Shaping a nanobody against a phage head-tail adapter

The target is a phage head-tail adapter protein, or possibly one domain of it, from Loktanella sp. 3ANDIMAR09. The binder is a nanobody with three variable loops, CDR1 to CDR3. Every structure and binding verdict here comes from computation, with no experiment behind it.

Target sequence: MLSEEIAFYPLTGNTPDAARQKTTLRAVVRIGTGDNSSVTGGTSRGWGTRLSAGKGQAHVRRSGQVIPDFRKHDKVRLVDRVGQPFFEILTVHDGPSERIVLELGAT

Starting nanobody: QVQLVESGGGLVQPGGSLRLSCAASGSTVSFDLMGWYRQAPGEQRESVASMTSSGIALYADSVKGRFTISRDNAKNTVALQMNSLKPEDTAVYYCHALYDTEDGFWQYWGQGTQVTVSS

Here is the predicted structure of the unmutated complex.
């Protein structure tokens, strides 16, 4: 998957967060069609074997760009896709790897 | 207060054409993006076509070559010319507009117009 531009919108509640600046960055984004009700059983597995509970994932490389402070309930906009759809950040996985993973849900 | 009003929906036979129009009122500036989404019963809402204020148009693969989006930035209007209509195009079509500013973003949706493609 090639990376694409996303716009990041920091929010407090449903309004812009004055303490954090919106910005753009590069991410590899996968949007699934899988509303996987089959994953509702509370089972947790690797990302490759269980579709995420949300709508998709964004993989953000740390090197080569400034990483904003991602938080749950912030939004991203997929600016290179038709309709430039918005997605909500459901979970931020910020571990030791070179990439940050954002779990995305439909808005 | 911004309001989007769609028009041009209706019943049409397969292979026919319709032109949807959407006018925005209550805005003094051009939107950064205007476009069309659709939703059929039991389906997820999907983006059909969008156009930036600079004129960049994108289309869903399912409508490419059959639908054409156009905008008039001065009038804050967007239109969707839908040709070679198929039963699968049956849906409620929603006008969408986005205004992106330094302080955030605003999205606006119309109430929708029904398009039915049936013999």
């Amino acid at each position: 998957m090639l990376s694409e531009e996303i716009a990041f919108y920091p929010l407090t509640g449903n309004t812009p967060d004055a303490a954090r600046q919106k910005t753009t960055l590069r991410a590899v984004v996968r949007i699934g069609t899988g509303d996987n009700s089959s994953v509702t059983g509370g089972t947790s597995r690797g990302w490759g074997t269980r579709l995420s509970a949300g709508k998709g994932q964004a993989h953000v490389r740390r090197s080569g760009q400034v990483i904003p402070d991602f938080r749950k309930h912030d939004k991203v906009r997929l600016v290179d896709r038709v309709g430039q759809p918005f997605f909500e950040i459901l979970t931020v996985h910020d571990g030791p790897s070179e990439r940050i993973v954002l779990e995305l849900g439909a808005t | 207060q911004v309001q989007l009003v769609e028009s041009g929906g209706g019943l049409v036979q397969p292979g026919g054409s319709l032109r949807l129009s959407c006018a925005a009122s209550g805005s003094t500036v051009s939107f950064d993006l205007m476009g069309w989404y659709r939703q059929a019963p039991g389906e997820q809402r999907e983006s059909v076509a969008s156009m930036t204020s600079s004129g960049i148009a994108l289309y869903a693969d399912s409508v490419k070559g059959r639908f054409t989006i156009s905008r008039d930035n001065a009038k804050n209007t967007v239109a969707l010319q839908m040709n070679s209509l198929k039963p699968e195009d049956t849906a409620v079509y929603y006008c969408h507009a986005l205004y992106d500013t330094e302080d955030g973003f605003w999205q606006y949706w119309g109430q929708g117009t029904q398009v039915t493609v049936s013999s």

Numbering runs sequentially along each chain, without an antibody scheme. The site includes a target loop around V82 and G83, met by the nanobody's framework, CDR1 and CDR2. CDR3 covers the target's aromatic Y9 and F86 and positive K22 and R77. Each trial mutates the incumbent, the best nanobody so far, and is judged against it.

Problem: The nanobody's L58, in CDR2, rests against target R81 and V82. What does L58→Y do?

Solution: Predicted affinity decreases sharply. The model finds no reliable placement for the variant, perhaps because tyrosine's rigid ring fits poorly where leucine sat.

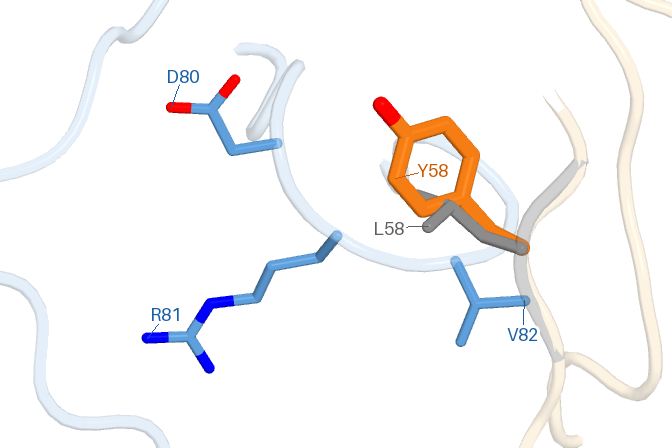
L58→Y overlaid on the earlier pose near target R81 and V82, with the old side chain gray, the new one orange and target residues blue. Dashes in these pictures mark polar contacts in a single prediction; the text counts only contacts that most of the models share.

Problem: In CDR3, D100 packs against and hydrogen-bonds to target Y9, and forms salt bridges with K22 and R77. How does D100→E fare alongside L58→F?

Solution: This is a much poorer predicted binder, with an uncertain pose. Glutamate keeps the charge but may overreach its partners, and another ring at 58 could also be responsible.

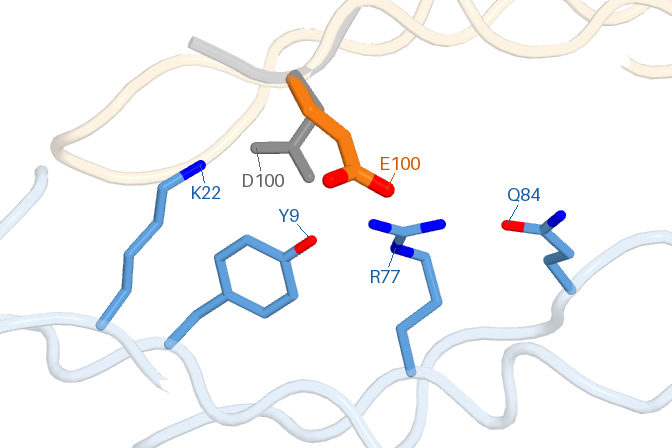
D100→E overlaid on the earlier pose near target Y9, K22 and R77.

Problem: CDR1's L33 lies against target G83 and Q84. What follows from L33→D?

Solution: By the model, the variant is far less likely to bind, and no dependable complex emerges. Aspartate probably gives up leucine's nonpolar packing while putting a charge where water is scarce.

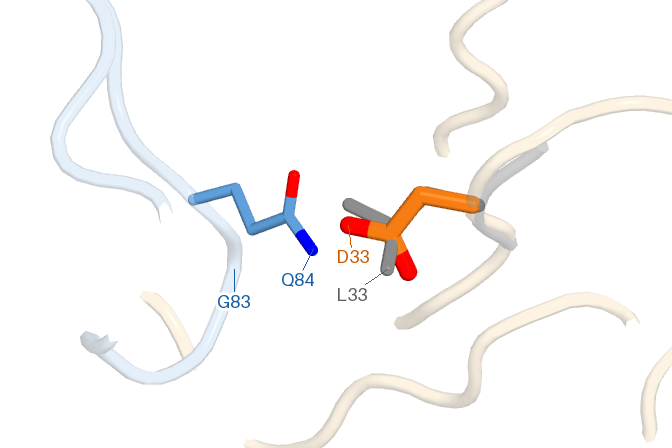
L33→D overlaid on the earlier pose near target G83 and Q84.

Problem: L33→N puts a neutral amide by the same target loop, while E102→P replaces a CDR3 residue that only grazes target K22. What is the result?

Solution: Predicted affinity decreases, and the pose is unreliable. Asparagine may be too polar for this spot, though proline could also distort CDR3.

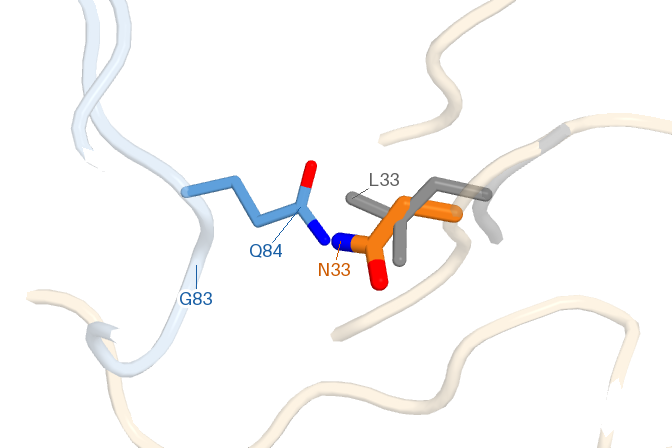
L33→N beside target G83 and Q84.

Problem: L33→G removes the side chain facing target G83 and Q84, and Y59→N changes a CDR2 residue that brushes V82. How does the pair do?

Solution: It makes a far poorer predicted binder that the model cannot place with confidence. Glycine plausibly leaves a gap, but the two effects cannot be separated.

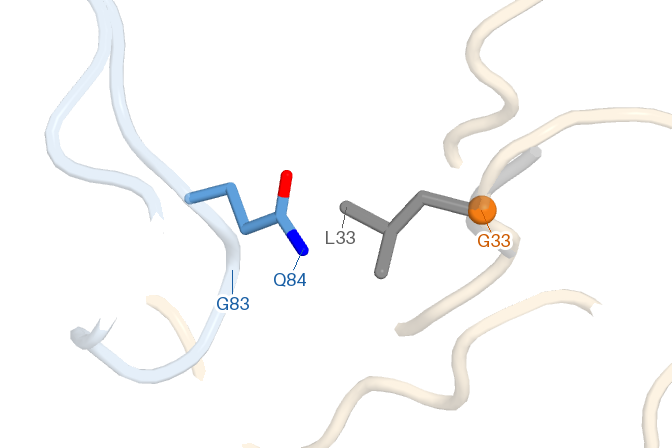
L33→G overlaid on the earlier pose near target G83 and Q84.

Problem: CDR2's S50 hydrogen-bonds to the backbone of target G83, and CDR3's Q107 leans on target F86. What happens with S50→R and Q107→E?

Solution: Predicted affinity decreases steeply, leaving no trustworthy pose. Serine sits close to the target backbone, so arginine may lack room. The share due to E107 is unknown.

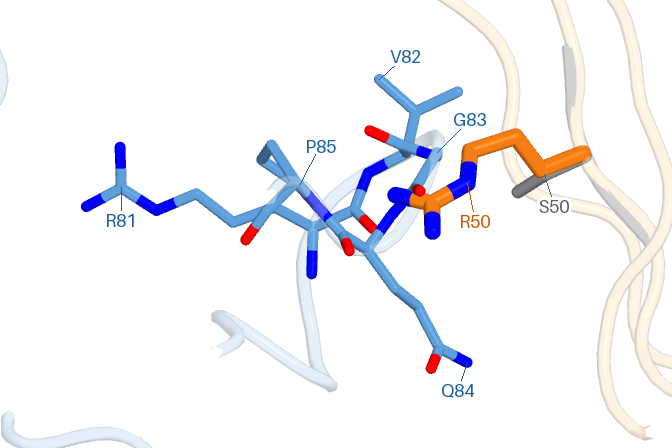
S50→R overlaid on the earlier pose near target V82, G83 and Q84.

Problem: In CDR3, L98 packs against target R77 and F86, while D103 barely reaches P16. What do L98→I and D103→Y bring?

Solution: The model rates this variant far more likely to bind, and it becomes the incumbent. I98 keeps leucine's partners and Y103 still only grazes P16, so the contacts don't explain the gain. Either mutation might help CDR3 hold a suitable shape.

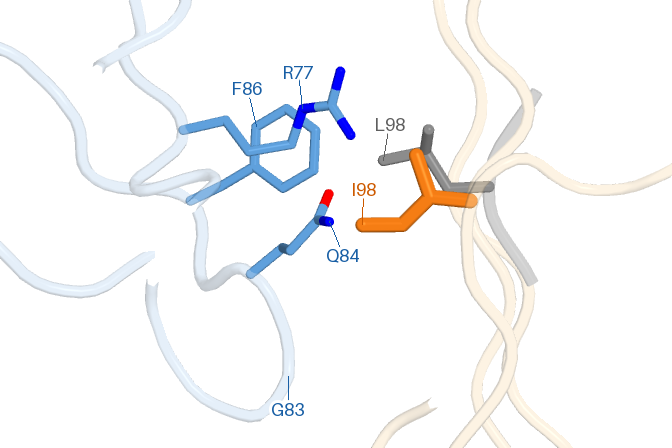
L98→I beside target R77 and F86.

Problem: I98→N alters the residue against target R77 and F86, and D100→Y the one paired with Y9, K22 and R77. Where does that leave the design?

Solution: It is a much poorer predicted binder, without a convincing pose. Losing a hydrophobic contact and a complementary charge could each be costly.

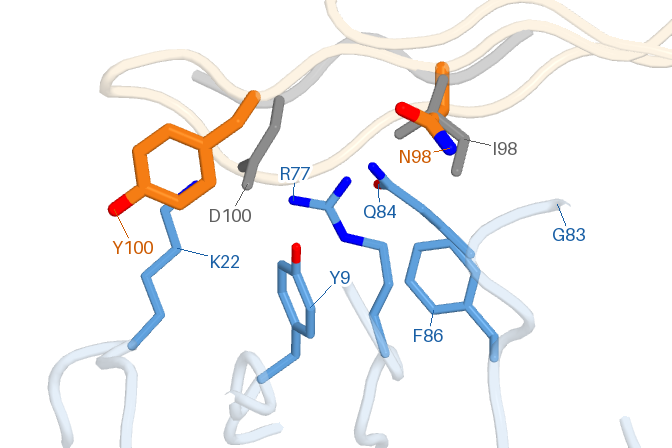
D100→Y and I98→N overlaid on the earlier pose near target Y9, K22, R77 and F86.

Problem: I98→T keeps a branched side chain by target R77 and F86, and Y103→F removes a hydroxyl near P16. What is the effect?

Solution: Predicted affinity decreases greatly, and the binding mode is unclear. Smaller, more polar threonine probably covers F86 less well, although the change at 103 may matter too.

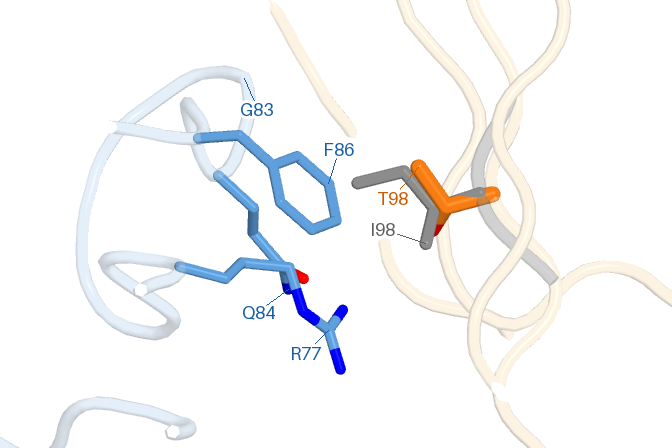
I98→T overlaid on the earlier pose near target R77 and F86.

Problem: CDR3's F105 packs against target Y9 and F86. How does F105→V fare with S50→T, at the hydrogen bond to target G83?

Solution: The variant is much less likely to bind, by the model. V105 still touches both rings, presumably with less surface. T50 presses on V82 and G83 without the hydrogen bond, and the nanobody's L33 loses its packing on G83, suggesting that even an extra methyl may disturb the fit.

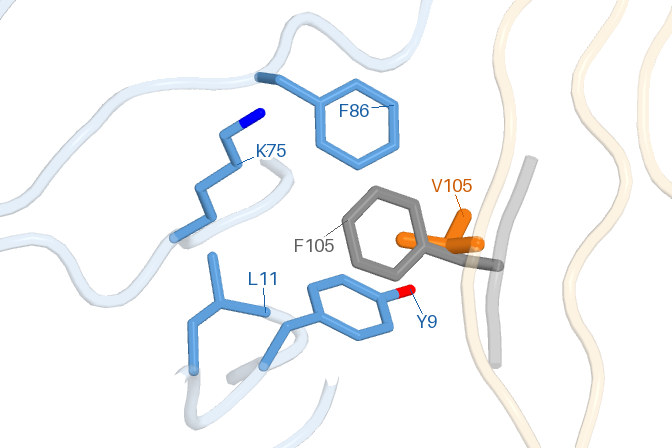
F105→V beside target Y9 and F86.

Problem: L58→Y, by target R81 and V82, now comes with Y103→L, at the light contact with P16. What happens on this incumbent?

Solution: A far poorer predicted binder results, with no settled pose. Tyrosine at 58 was already harmful alone, so this says little about L103.

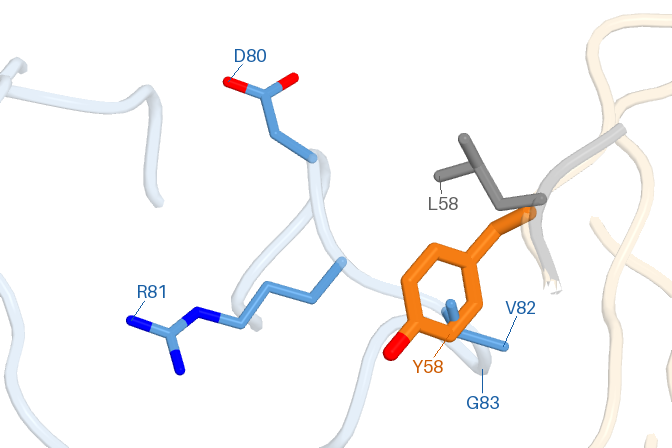
L58→Y overlaid on the earlier pose near target R81 and V82.

Problem: S50→F puts a ring where serine bonds to target G83, and Y103→F accompanies it near P16. How do they score?

Solution: Predicted affinity decreases heavily, and the model cannot dock the variant reliably. Crowding at 50 is a likely cause, though it is not isolated.

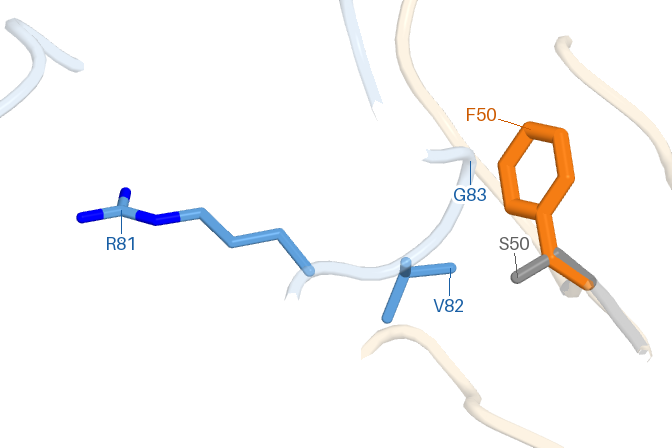
S50→F overlaid on the earlier pose near target V82 and G83.

Problem: S50→K and F105→M place flexible chains at the contacts with target G83 and with Y9 and F86, respectively. What comes of it?

Solution: By the model, binding is far less likely, and the pose is doubtful. Lysine may be too long for serine's space, while methionine lacks a flat face for the target's rings.

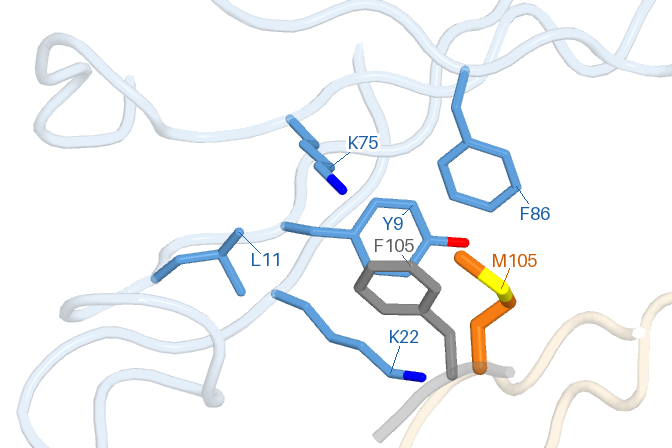
F105→M overlaid on the earlier pose near target Y9 and F86.

Problem: F105→Y adds a hydroxyl to the ring against target Y9 and F86. What does it change?

Solution: Predicted affinity increases, making this the incumbent. Y105 keeps both packing partners and gains a hydrogen bond to target K75. With only one mutation made, that added bond is the likely explanation.

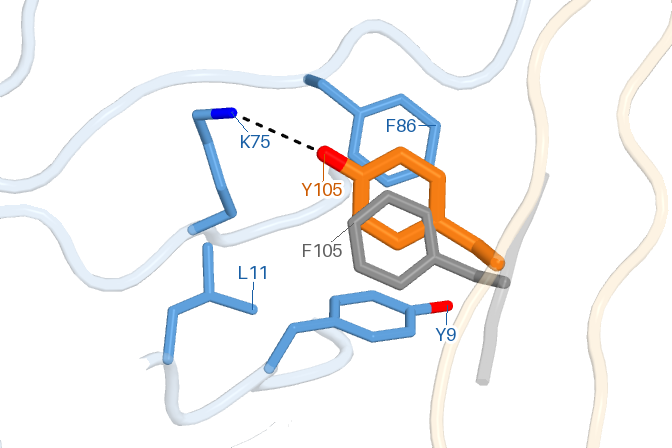
F105→Y beside target Y9, K75 and F86.

Problem: In CDR3, H96 brushes target G83, and G104 lightly meets Y9, P16 and K22. What about H96→N with G104→L?

Solution: This is a far poorer predicted binder. N96 still skims G83 and L104 now packs against P16, so the contacts offer no clear cause. CDR3 may need glycine's backbone freedom.

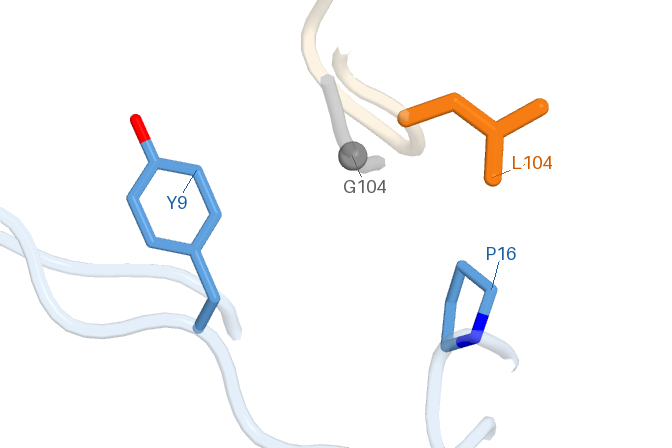
G104→L beside target Y9 and P16.

Problem: D100→T changes the partner of target Y9, K22 and R77, while Y103→F changes the ring near P16. How does the balance fall?

Solution: Predicted affinity decreases by a wide margin. F103 packs against P16, but T100 hardly reaches aspartate's former partners. The vanished salt bridges and hydrogen bond probably outweigh the new packing.

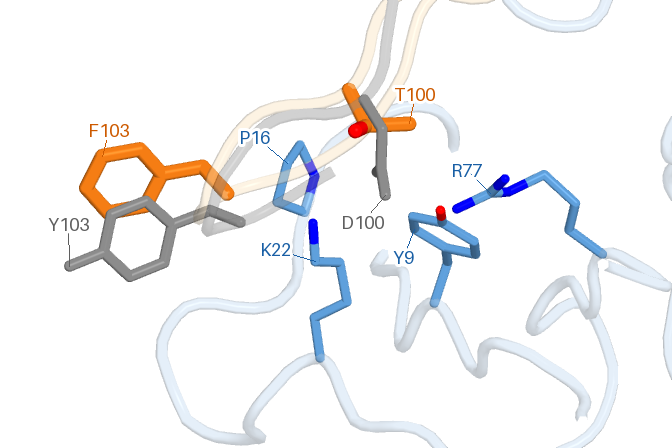
D100→T and Y103→F near target Y9, P16, K22 and R77, with the old binder overlaid on the new pose.

Problem: L33 meets target G83 and Q84, and Y105 meets Y9, F86 and K75. What do L33→V and Y105→M yield?

Solution: The model finds the variant much less likely to bind. V33 packs only on Q84, and M105 keeps Y9 and F86 but loses the bond to K75. Both losses may contribute.

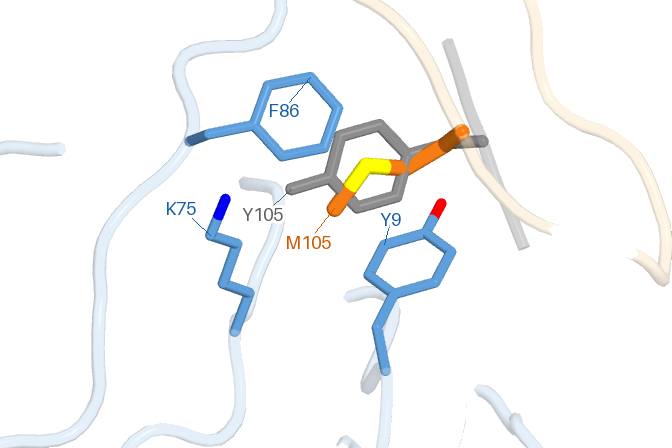
Y105→M beside target Y9, K75 and F86.

Problem: L33→K and S50→K put positive charges at two positions that contact target G83. How does the design respond?

Solution: It becomes a much poorer predicted binder, with no credible pose. Two long, charged chains are probably hard to accommodate against this stretch of backbone.

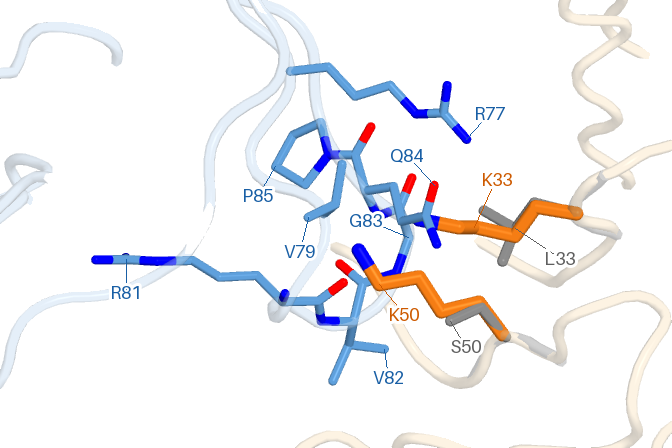
L33→K and S50→K overlaid on the earlier pose near target V82, G83 and Q84.

Problem: CDR2's I56 has no lasting contact with the target, and Q107 rests on target F86. What do I56→R and Q107→E do?

Solution: The variant is a better predicted binder and takes over as incumbent. R56 forms a salt bridge with target D80 and a hydrogen bond to the V79 backbone, while E107 stays on F86. Elsewhere, the nanobody's Y103 now packs against P16, and its G104 backbone hydrogen-bonds to K22. Arginine's reach to an opposite charge is a plausible reason, but neither mutation is tested alone.

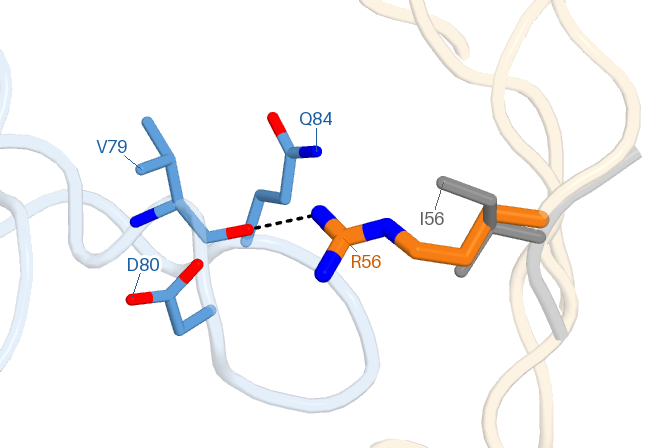
I56→R beside target V79 and D80.

That variant is the best overall, carrying I56→R, L98→I, D103→Y, F105→Y and Q107→E. Its modelled interface is confident, and it is a far better predicted binder than the starting nanobody.

Final nanobody: QVQLVESGGGLVQPGGSLRLSCAASGSTVSFDLMGWYRQAPGEQRESVASMTSSGRALYADSVKGRFTISRDNAKNTVALQMNSLKPEDTAVYYCHAIYDTEYGYWEYWGQGTQVTVSS

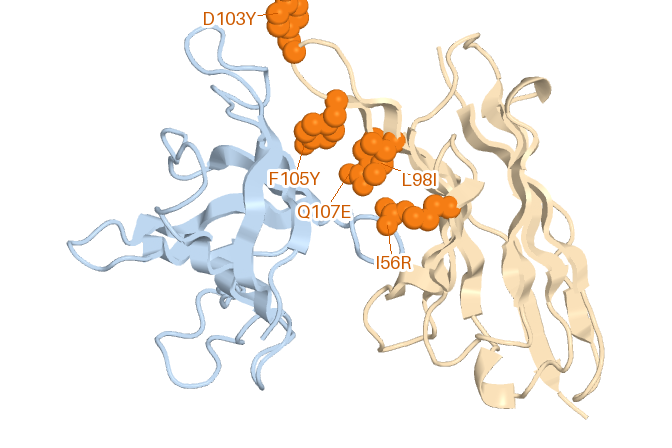
The final complex, with the target pale blue, the binder pale orange and side chains that differ from the start as orange spheres.

So what does this target want? Along its V82 and G83 loop, the predictions favor a close fit: leucines at nanobody positions 33 and 58, a small serine at 50, and the untested framework residues Y37 and S47 bonding to the target backbone. Arginine at 56 suits the neighboring target D80.

In CDR3, they favor isoleucine at 98 against target R77 and F86, aspartate at 100 between K22 and R77, and tyrosine at 105 to pack on Y9 and F86 while reaching K75. Tyrosine at 103, glycine at 104 and glutamate at 107 belong to the best design, though their separate contributions are unknown.

The predictions disfavor polar or shorter residues at 33 and 98, anything larger than serine at 50, rings at 58, replacing D100 and removing the ring at 105. Most of these warnings come from paired mutations, so the firmest are those against aspartate at 33 and tyrosine at 58.